Side-chain changes in a minibinder against a DUF4274 protein

The target is a DUF4274 domain-containing protein from Alphaproteobacteria: MDLDTLSDDIELSLNEYEALLNKAAVGSGLSWGIAEDAAACGAWFMSFGVNEIDTWIEHLHDKRFWIDYCKKIDQPSSNKLSDIFDLAALVYVKPEKKVQVNNYEWTGEELIIDGYKQTPSFRACLSEKQFKTLNKYAYKTYAPATDESRLSGAGAGLSDND

The starting binder is a minibinder of 91 residues: MSELEFVPEEYRPIALFLMAEYPGFSPEEVARKIREAYEKAPPKRRKQALRRFLRIMVRELKKKNPSIIDKLREYLKERGSAEKIEEFLEV

The predicted pose of the binder on its target:
Amino acid sequence: MDLDTLSDDIELSLNEYEALLNKAAVGSGLSWGIAEDAAACGAWFMSFGVNEIDTWIEHLHDKRFWIDYCKKIDQPSSNKLSDIFDLAALVYVKPEKKVQVNNYEWTGEELIIDGYKQTPSFRACLSEKQFKTLNKYAYKTYAPATDESRLSGAGAGLSDND
Amino acid sequence: MSELEFVPEEYRPIALFLMAEYPGFSPEEVARKIREAYEKAPPKRRKQALRRFLRIMVRELKKKNPSIIDKLREYLKERGSAEKIEEFLEV
């Protein structure tokens, strides 16, 4: 391992990572509830050492993807389920239940990919490019909400945003 | 409404609407179902579980009475919850 590899990576706690993903999702234009669900998805991937950061970021360019993801969370799937986002949606609803989607298996506590158990992690490692991209979206959350949203009681400071 | 004090303020308008409009159940029965969905989840995930349950109820209401969605949309605008329109009416 060389110093360039170590110096390029950004390491966050999973809580810091999830918060960054949440801010990036809001900054990309997702409503707060959808953004929270998307952030939980990305943090869940990272907690099991599954590096889908680039794919997760790509989906921020397509708000419809996250709307559909929330629909999968809400209702039993009768559709073809084929990827780890589909697995994440099912595990989100009932984390104790065994689920298999193609080569991905959730045992109720362990993730297995292609027959190999994944090792849980409490850290998220990001490339500098990934971190900068996420922060670029997240800086948009510092722009004021529309006057209507702020005036309507979605405002900061009291009971909002728990 | 005191039955919904556990509901985060941002979701209370939706919960109140469902209590008033959901067919086949009294407001008290609807509130109890919402509380059960909330309390069933671990404390850390209760907001997400509540959000999911409310979305499911809106979707079921839309199936039973599609015209009520226009009423819900206007209700959310009047209550300053327009941000919730996408989350509850398009999901």

Every structure and every effect on binding described here is a computational prediction, and none has been measured.

Step 1 makes the changes R51K and E86K, and the variant is expected to fall far short of the starting design in binding the target. The binder's Arg51, in helix 3, lies against the target's Gly33 and forms salt bridges with its Glu36 and Asp37. Glu86, in helix 5, pairs with the target's Lys63 and touches its Ile67. The variant has no reliable bound position. Lysine keeps the charge at 51 but lacks arginine's broad hydrogen-bonding head, and at 86 it would face a like charge. Either could be responsible.

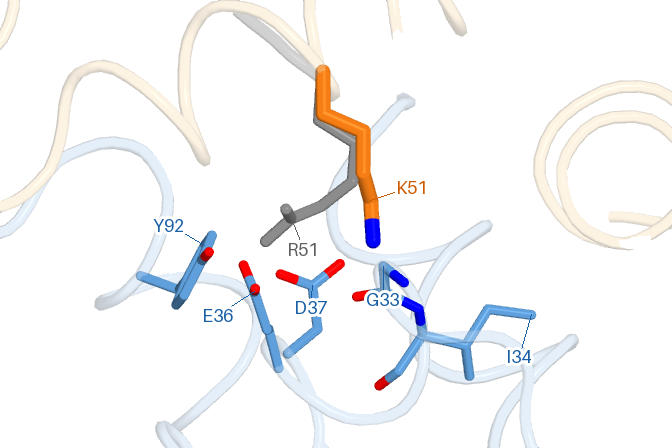
R51K laid onto the earlier pose near the target's Gly33, Glu36 and Asp37, with the old side chain gray, the new one orange and target residues blue. Throughout, dashed lines are the polar contacts of just the one model drawn; a bond that most other predictions lack is treated as absent in the text.

Step 2 applies R52F and E83R to the working design, still the starting sequence, and the interface is predicted to bind far worse. Arg52, in binder helix 3, hydrogen bonds to the backbone of the target's Ile73 and rests against that residue and Asp74. Glu83, in helix 5, leans on the target's Trp32. No clear binding mode emerges afterward. Phenylalanine cannot donate that hydrogen bond, but the charge reversal at 83 may also contribute.

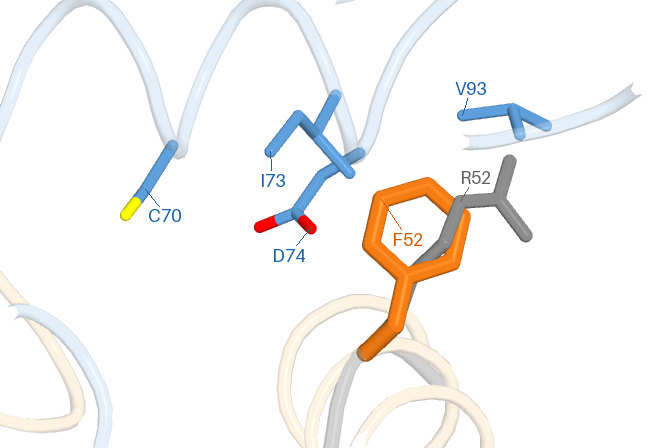
R52F laid onto the earlier pose, with the target's Ile73 and Asp74.

Step 3 introduces R52E alone, a large setback for predicted binding. The variant cannot be placed on the target with confidence. Glutamate has no side-chain donor for the backbone of the target's Ile73, and it would bring a negative charge up to the target's Asp74. With only one residue changed, this is direct evidence that position 52 matters, probably as a positively charged hydrogen-bond donor.

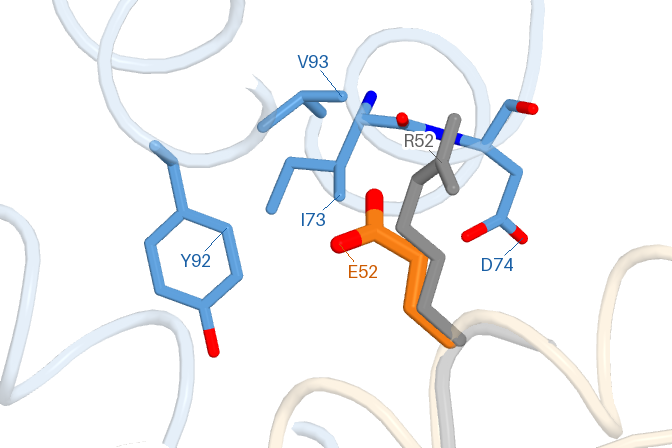
R52E laid onto the earlier pose, with the target's Ile73, Asp74 and Tyr92.

In step 4, P8N and Q48W produce essentially no net change in computed binding. Position 8, in a binder loop, has no lasting contact with the target as either residue. In helix 3, Gln48 touches the target's Tyr92, while tryptophan also reaches its Ile73 and Val93. An aromatic ring suits such a hydrophobic patch, so the contacts do not explain the lack of gain. Neither change is kept.

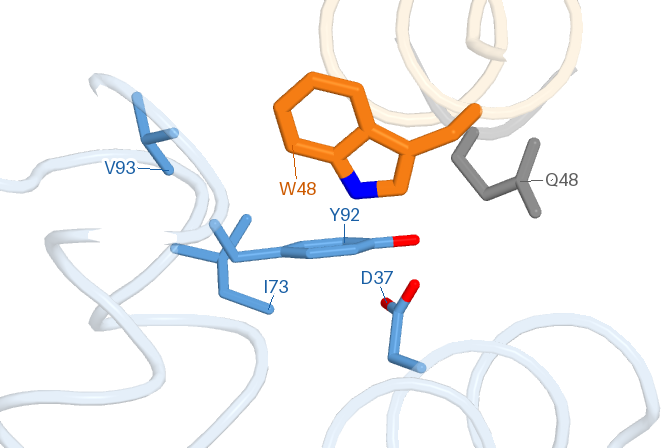
Q48W beside the target's Ile73, Tyr92 and Val93.

Under E9M and R59F, in step 5, the modelled interface becomes much weaker. Glu9, in binder helix 1, makes no steady contact with the target, whereas Arg59, in helix 3, lies against the target's Asp74 in a salt bridge. The variant's placement is uncertain. Swapping a charged partner for a nonpolar ring beside an aspartate is the more obvious suspect, though the two changes are not tested apart.

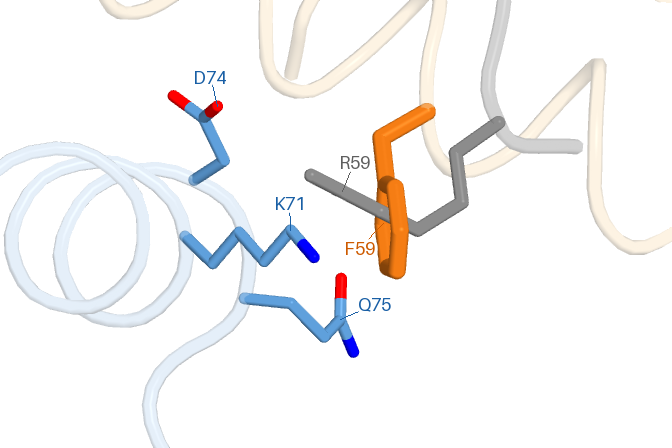
R59F with the target's Lys71, Asp74 and Gln75.

When step 6 brings E87D into the working design, predicted binding declines. Glu87, in binder helix 5, sits against the target's Gly33, and with aspartate the complex has no dependable arrangement. The charge is the same and the side chain is one carbon shorter. Reach may matter as helix 5 sits in this design, but the contacts offer no firm explanation.

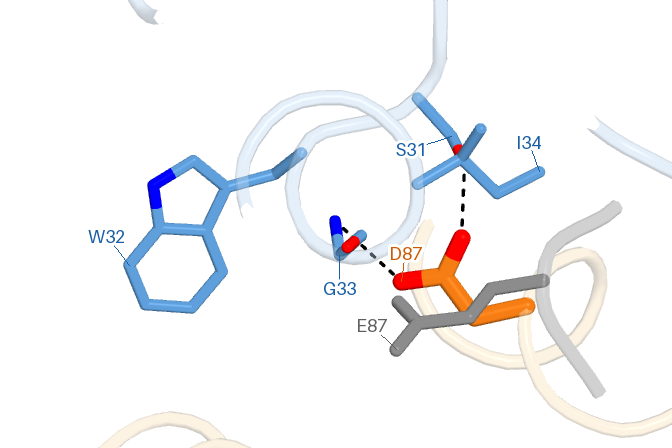
E87D with the target's Ser31, Trp32, Gly33 and Ile34.

Given E83W, the step 7 variant is expected to bind less well than the working design. The binder's Glu83 rests on the target's Trp32, and a second tryptophan could in principle stack there, yet no convincing bound structure appears. The ring may be too bulky, or the acid may be useful at this place in helix 5.

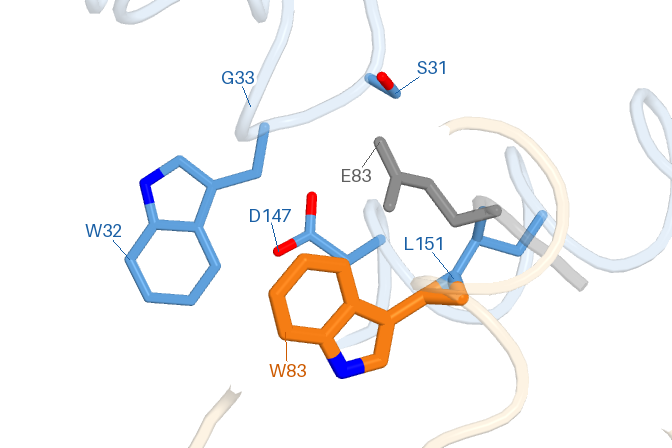
E83W with the target's Ser31, Trp32 and Gly33.

Step 8 combines R55N and E83Q, and the interface is computed to bind far worse. Arg55, in binder helix 3, forms salt bridges with the target's Asp37 and Asp74. Asparagine is neutral and probably too short to span them, while glutamine at 83 keeps the shape that meets the target's Trp32 but drops the charge. The variant finds no settled position. Losing the salt bridges is a plausible cause, although every variant altered at 83 has also fared poorly.

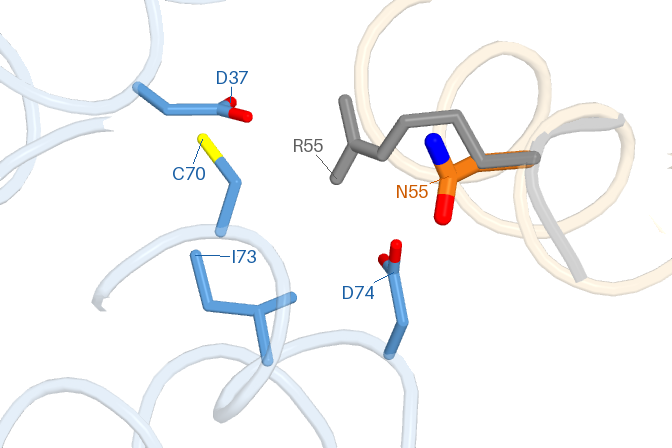
R55N laid onto the earlier pose, with the target's Asp37 and Asp74.

Step 9 introduces K84R and V91F, together a major setback for modelled binding. Lys84, in binder helix 5, only grazes the target's Trp32. Val91, at the binder's flexible C-terminal end, nestles among the target's Ile34, Ile67, Cys70 and Lys71. The new contacts cannot be read reliably. Phenylalanine may overfill a space that accommodates valine, but the arginine could share the blame.

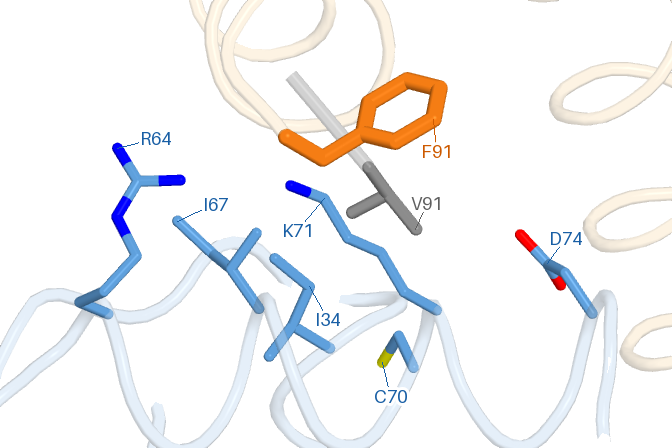
V91F with the target's Ile34, Ile67, Cys70 and Lys71.

In step 10, Q48F and I85Q produce a large gain in predicted binding. Where Gln48 touches just Tyr92 on the target, Phe48 covers its Ile73, Tyr92 and Val93. In binder helix 5, Ile85 has no steady contact, but Gln85 lies against the target's Trp32.

The binder also shifts on the target. Its Arg45, in helix 3, already hydrogen bonded to the backbone of the target's Tyr92, adds a bond to the backbone of Val93 and packs against Pro95. The backbone of the binder's Lys84 now hydrogen bonds with that of the target's Trp32. In exchange, the binder's Val91 leaves the target's Ile34, and Glu86 stops packing against the target's Lys63 and Ile67, though its salt bridge survives. Tryptophan at 48 reaches the same patch in step 4 without a gain, so covering it cannot be the whole explanation. The smaller ring, the glutamine or the pair may favor the new seating. Both changes enter the working design.

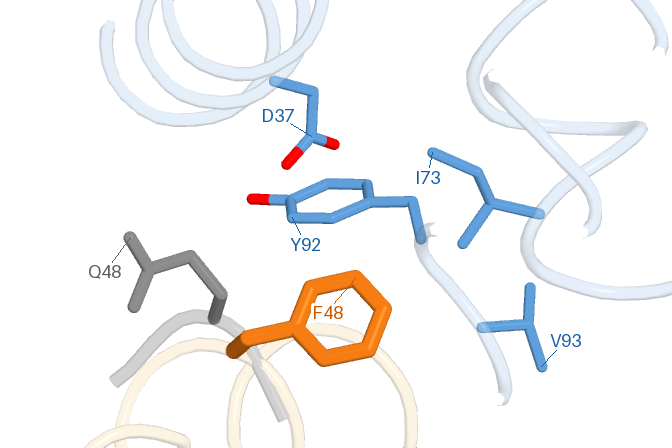
Q48F beside the target's Ile73, Tyr92 and Val93.

Under K84R and E86Q, in step 11, the interface is predicted to become weaker. The binder's Arg84 retains the lysine's backbone bond and packing with the target's Trp32, and adds hydrogen bonds to the backbone of its Val26 and Leu30. At 86, glutamine gives up the salt bridge to the target's Lys63 and merely brushes its Ser31. The lost charge pair may outweigh the new hydrogen bonds.

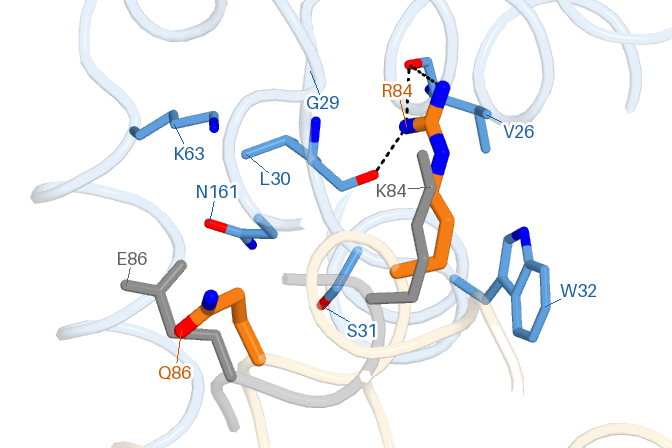
K84R and E86Q with the target's Val26, Leu30, Ser31, Trp32 and Lys63.

When step 12 introduces E86N alone, computed binding declines. The binder's Asn86 makes only glancing contact with the target's Ser31 and Ile67, and the salt bridge to its Lys63 is gone. This isolates the position and supports the reading of step 11: a neutral amide seems a poor substitute for an acid opposite that lysine.

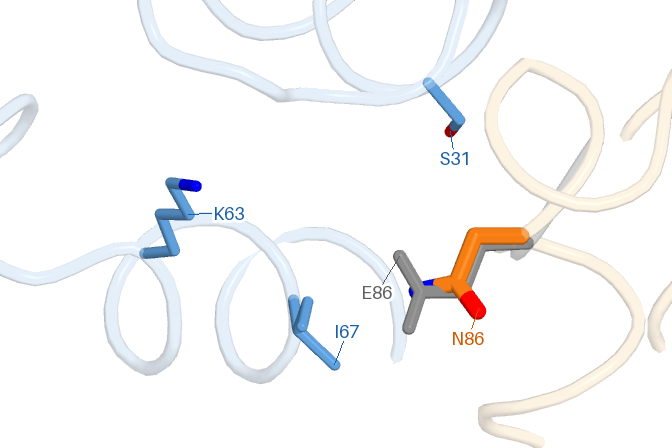
E86N with the target's Ser31, Lys63 and Ile67.

Given K47E and Q85M, the step 13 variant is expected to fall well below the working design in binding. Lys47, in binder helix 3, forms a salt bridge with the target's Glu36, and the binder's Gln85 rests on the target's Trp32. No trustworthy complex results. Glutamate at 47 would turn attraction into repulsion, and methionine at 85 removes a polar amide, but their separate costs are unknown.

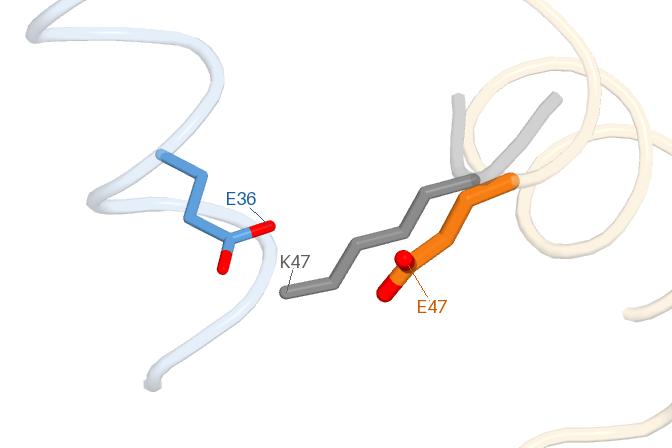
K47E with the target's Glu36.

For the R45F and R55E variant of step 14, the interface is predicted to bind much worse. In the working design, Arg45 hydrogen bonds to the backbone of the target's Tyr92 and Val93, and Arg55 pairs with the target's Asp74. The variant lacks a well-defined position. Both changes plausibly hurt, since phenylalanine cannot make those hydrogen bonds and glutamate would repel the aspartate.

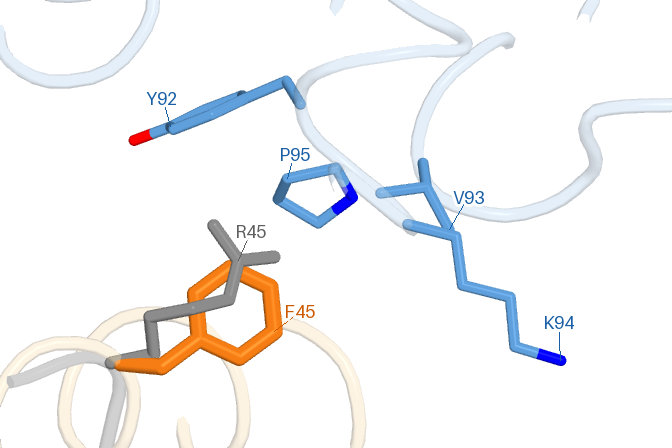
R45F laid onto the earlier pose, with the target's Tyr92, Val93 and Pro95.

Step 15 introduces E10D and E87L, a severe setback for computed binding. Since the shift, Glu10 in binder helix 1 touches the target's Trp32, and the binder's Glu87 hydrogen bonds to the backbone of the target's Gly33 while packing against Gly33 and Ile34. How the variant would dock is unclear. Leucine could supply packing but no side-chain hydrogen bond, and the shorter aspartate at 10 might not reach the tryptophan.

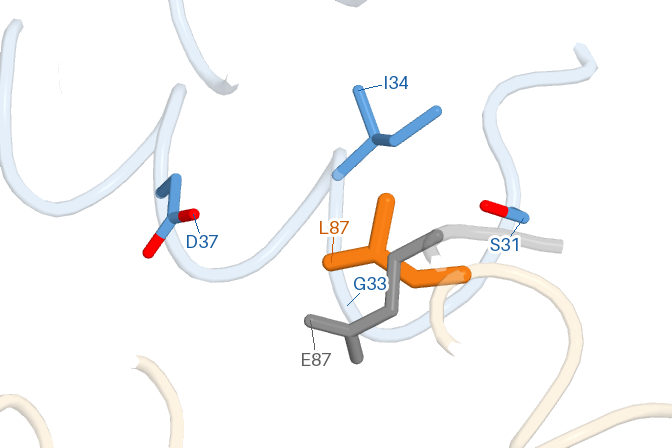
E87L with the target's Ser31, Gly33 and Ile34.

Step 16 tries E87D again, now in the working design that carries Q48F and I85Q, and it produces a gain in predicted binding. Asp87 still packs against the target's Gly33 and Ile34, but hydrogen bonds to its Ser31 in place of the Gly33 backbone. The binder's Arg51 trades its own bond to that backbone for one to the target's Tyr92, and packs against its Glu36. Less favorably, the binder's Arg59 loses its salt bridge to the target's Asp74, and Glu10 comes near the like charge of the target's Glu36.

The same change is unfavorable in step 6. The shift in step 10 probably positions helix 5 so that a shorter acid fits, which shows why a rejected change can merit another try once its surroundings move. E87D is carried forward.

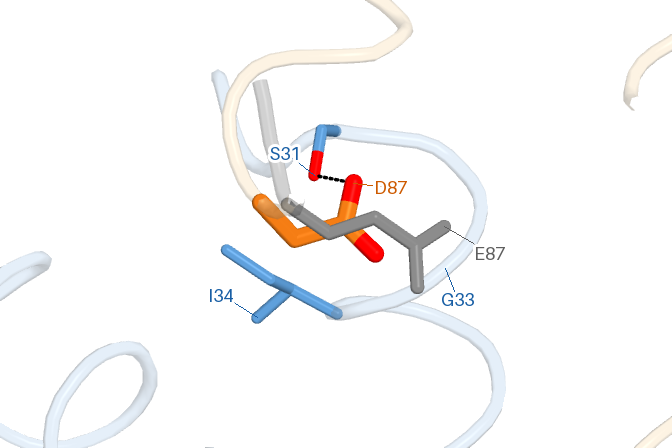
E87D with the target's Ser31, Gly33 and Ile34.

Under R51Q and E86M, in step 17, the modelled interface becomes far weaker. The binder's Arg51 has salt bridges to the target's Glu36 and Asp37 as well as the bond to its Tyr92, and the binder's Glu86 pairs with the target's Lys63. Both replacements are uncharged, and the variant has no credible bound position. Lost charge pairing is the likely cause, though Arg51 is never changed alone and its share is uncertain.

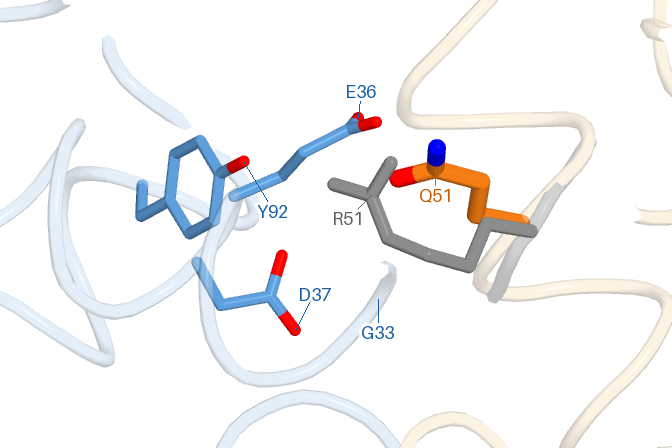
R51Q laid onto the earlier pose, with the target's Glu36, Asp37 and Tyr92.

The best design overall comes from step 16 and carries Q48F, I85Q and E87D. It has a confidently modelled interface and is predicted to bind far better than the start. Its sequence is: MSELEFVPEEYRPIALFLMAEYPGFSPEEVARKIREAYEKAPPKRRKFALRRFLRIMVRELKKKNPSIIDKLREYLKERGSAEKQEDFLEV

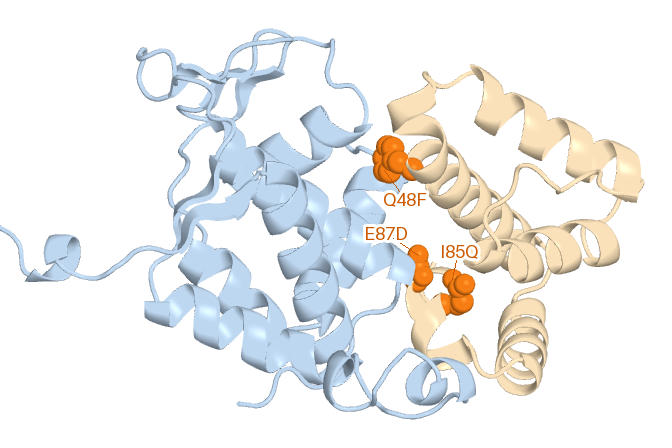
The final complex, with the target pale blue, the binder pale orange and the side chains that differ from the start as orange spheres.

The predictions favor a positively charged face on binder helix 3, set against the target's acidic residues. Lys47 pairs with the target's Glu36, Arg51 with its Glu36 and Asp37, and Arg55 with its Asp37 and Asp74. Arg45 and Arg52 donate hydrogen bonds to the target's backbone, at Tyr92 and Val93 and at Ile73 and Asp74 respectively, while Arg59 ends up bonded to the target's Gln75. Among these polar residues, Phe48 covers the target's hydrophobic patch of Ile73, Tyr92 and Val93.

On helix 5, the predictions favor Gln85, introduced together with Phe48, lying beside Lys84 against the target's Trp32. They also favor an acid at 86 for the target's Lys63 and, once the binder has shifted, a short acid at 87 for its Ser31. They argue against acids or aromatic rings in place of helix 3's basic residues, neutral residues at 86, tryptophan at 83 and possibly extra bulk at 91. The evidence is firmest at 52, 83, 86 and 87, where changes are tested singly, and the rest depends on paired changes and modelled contacts.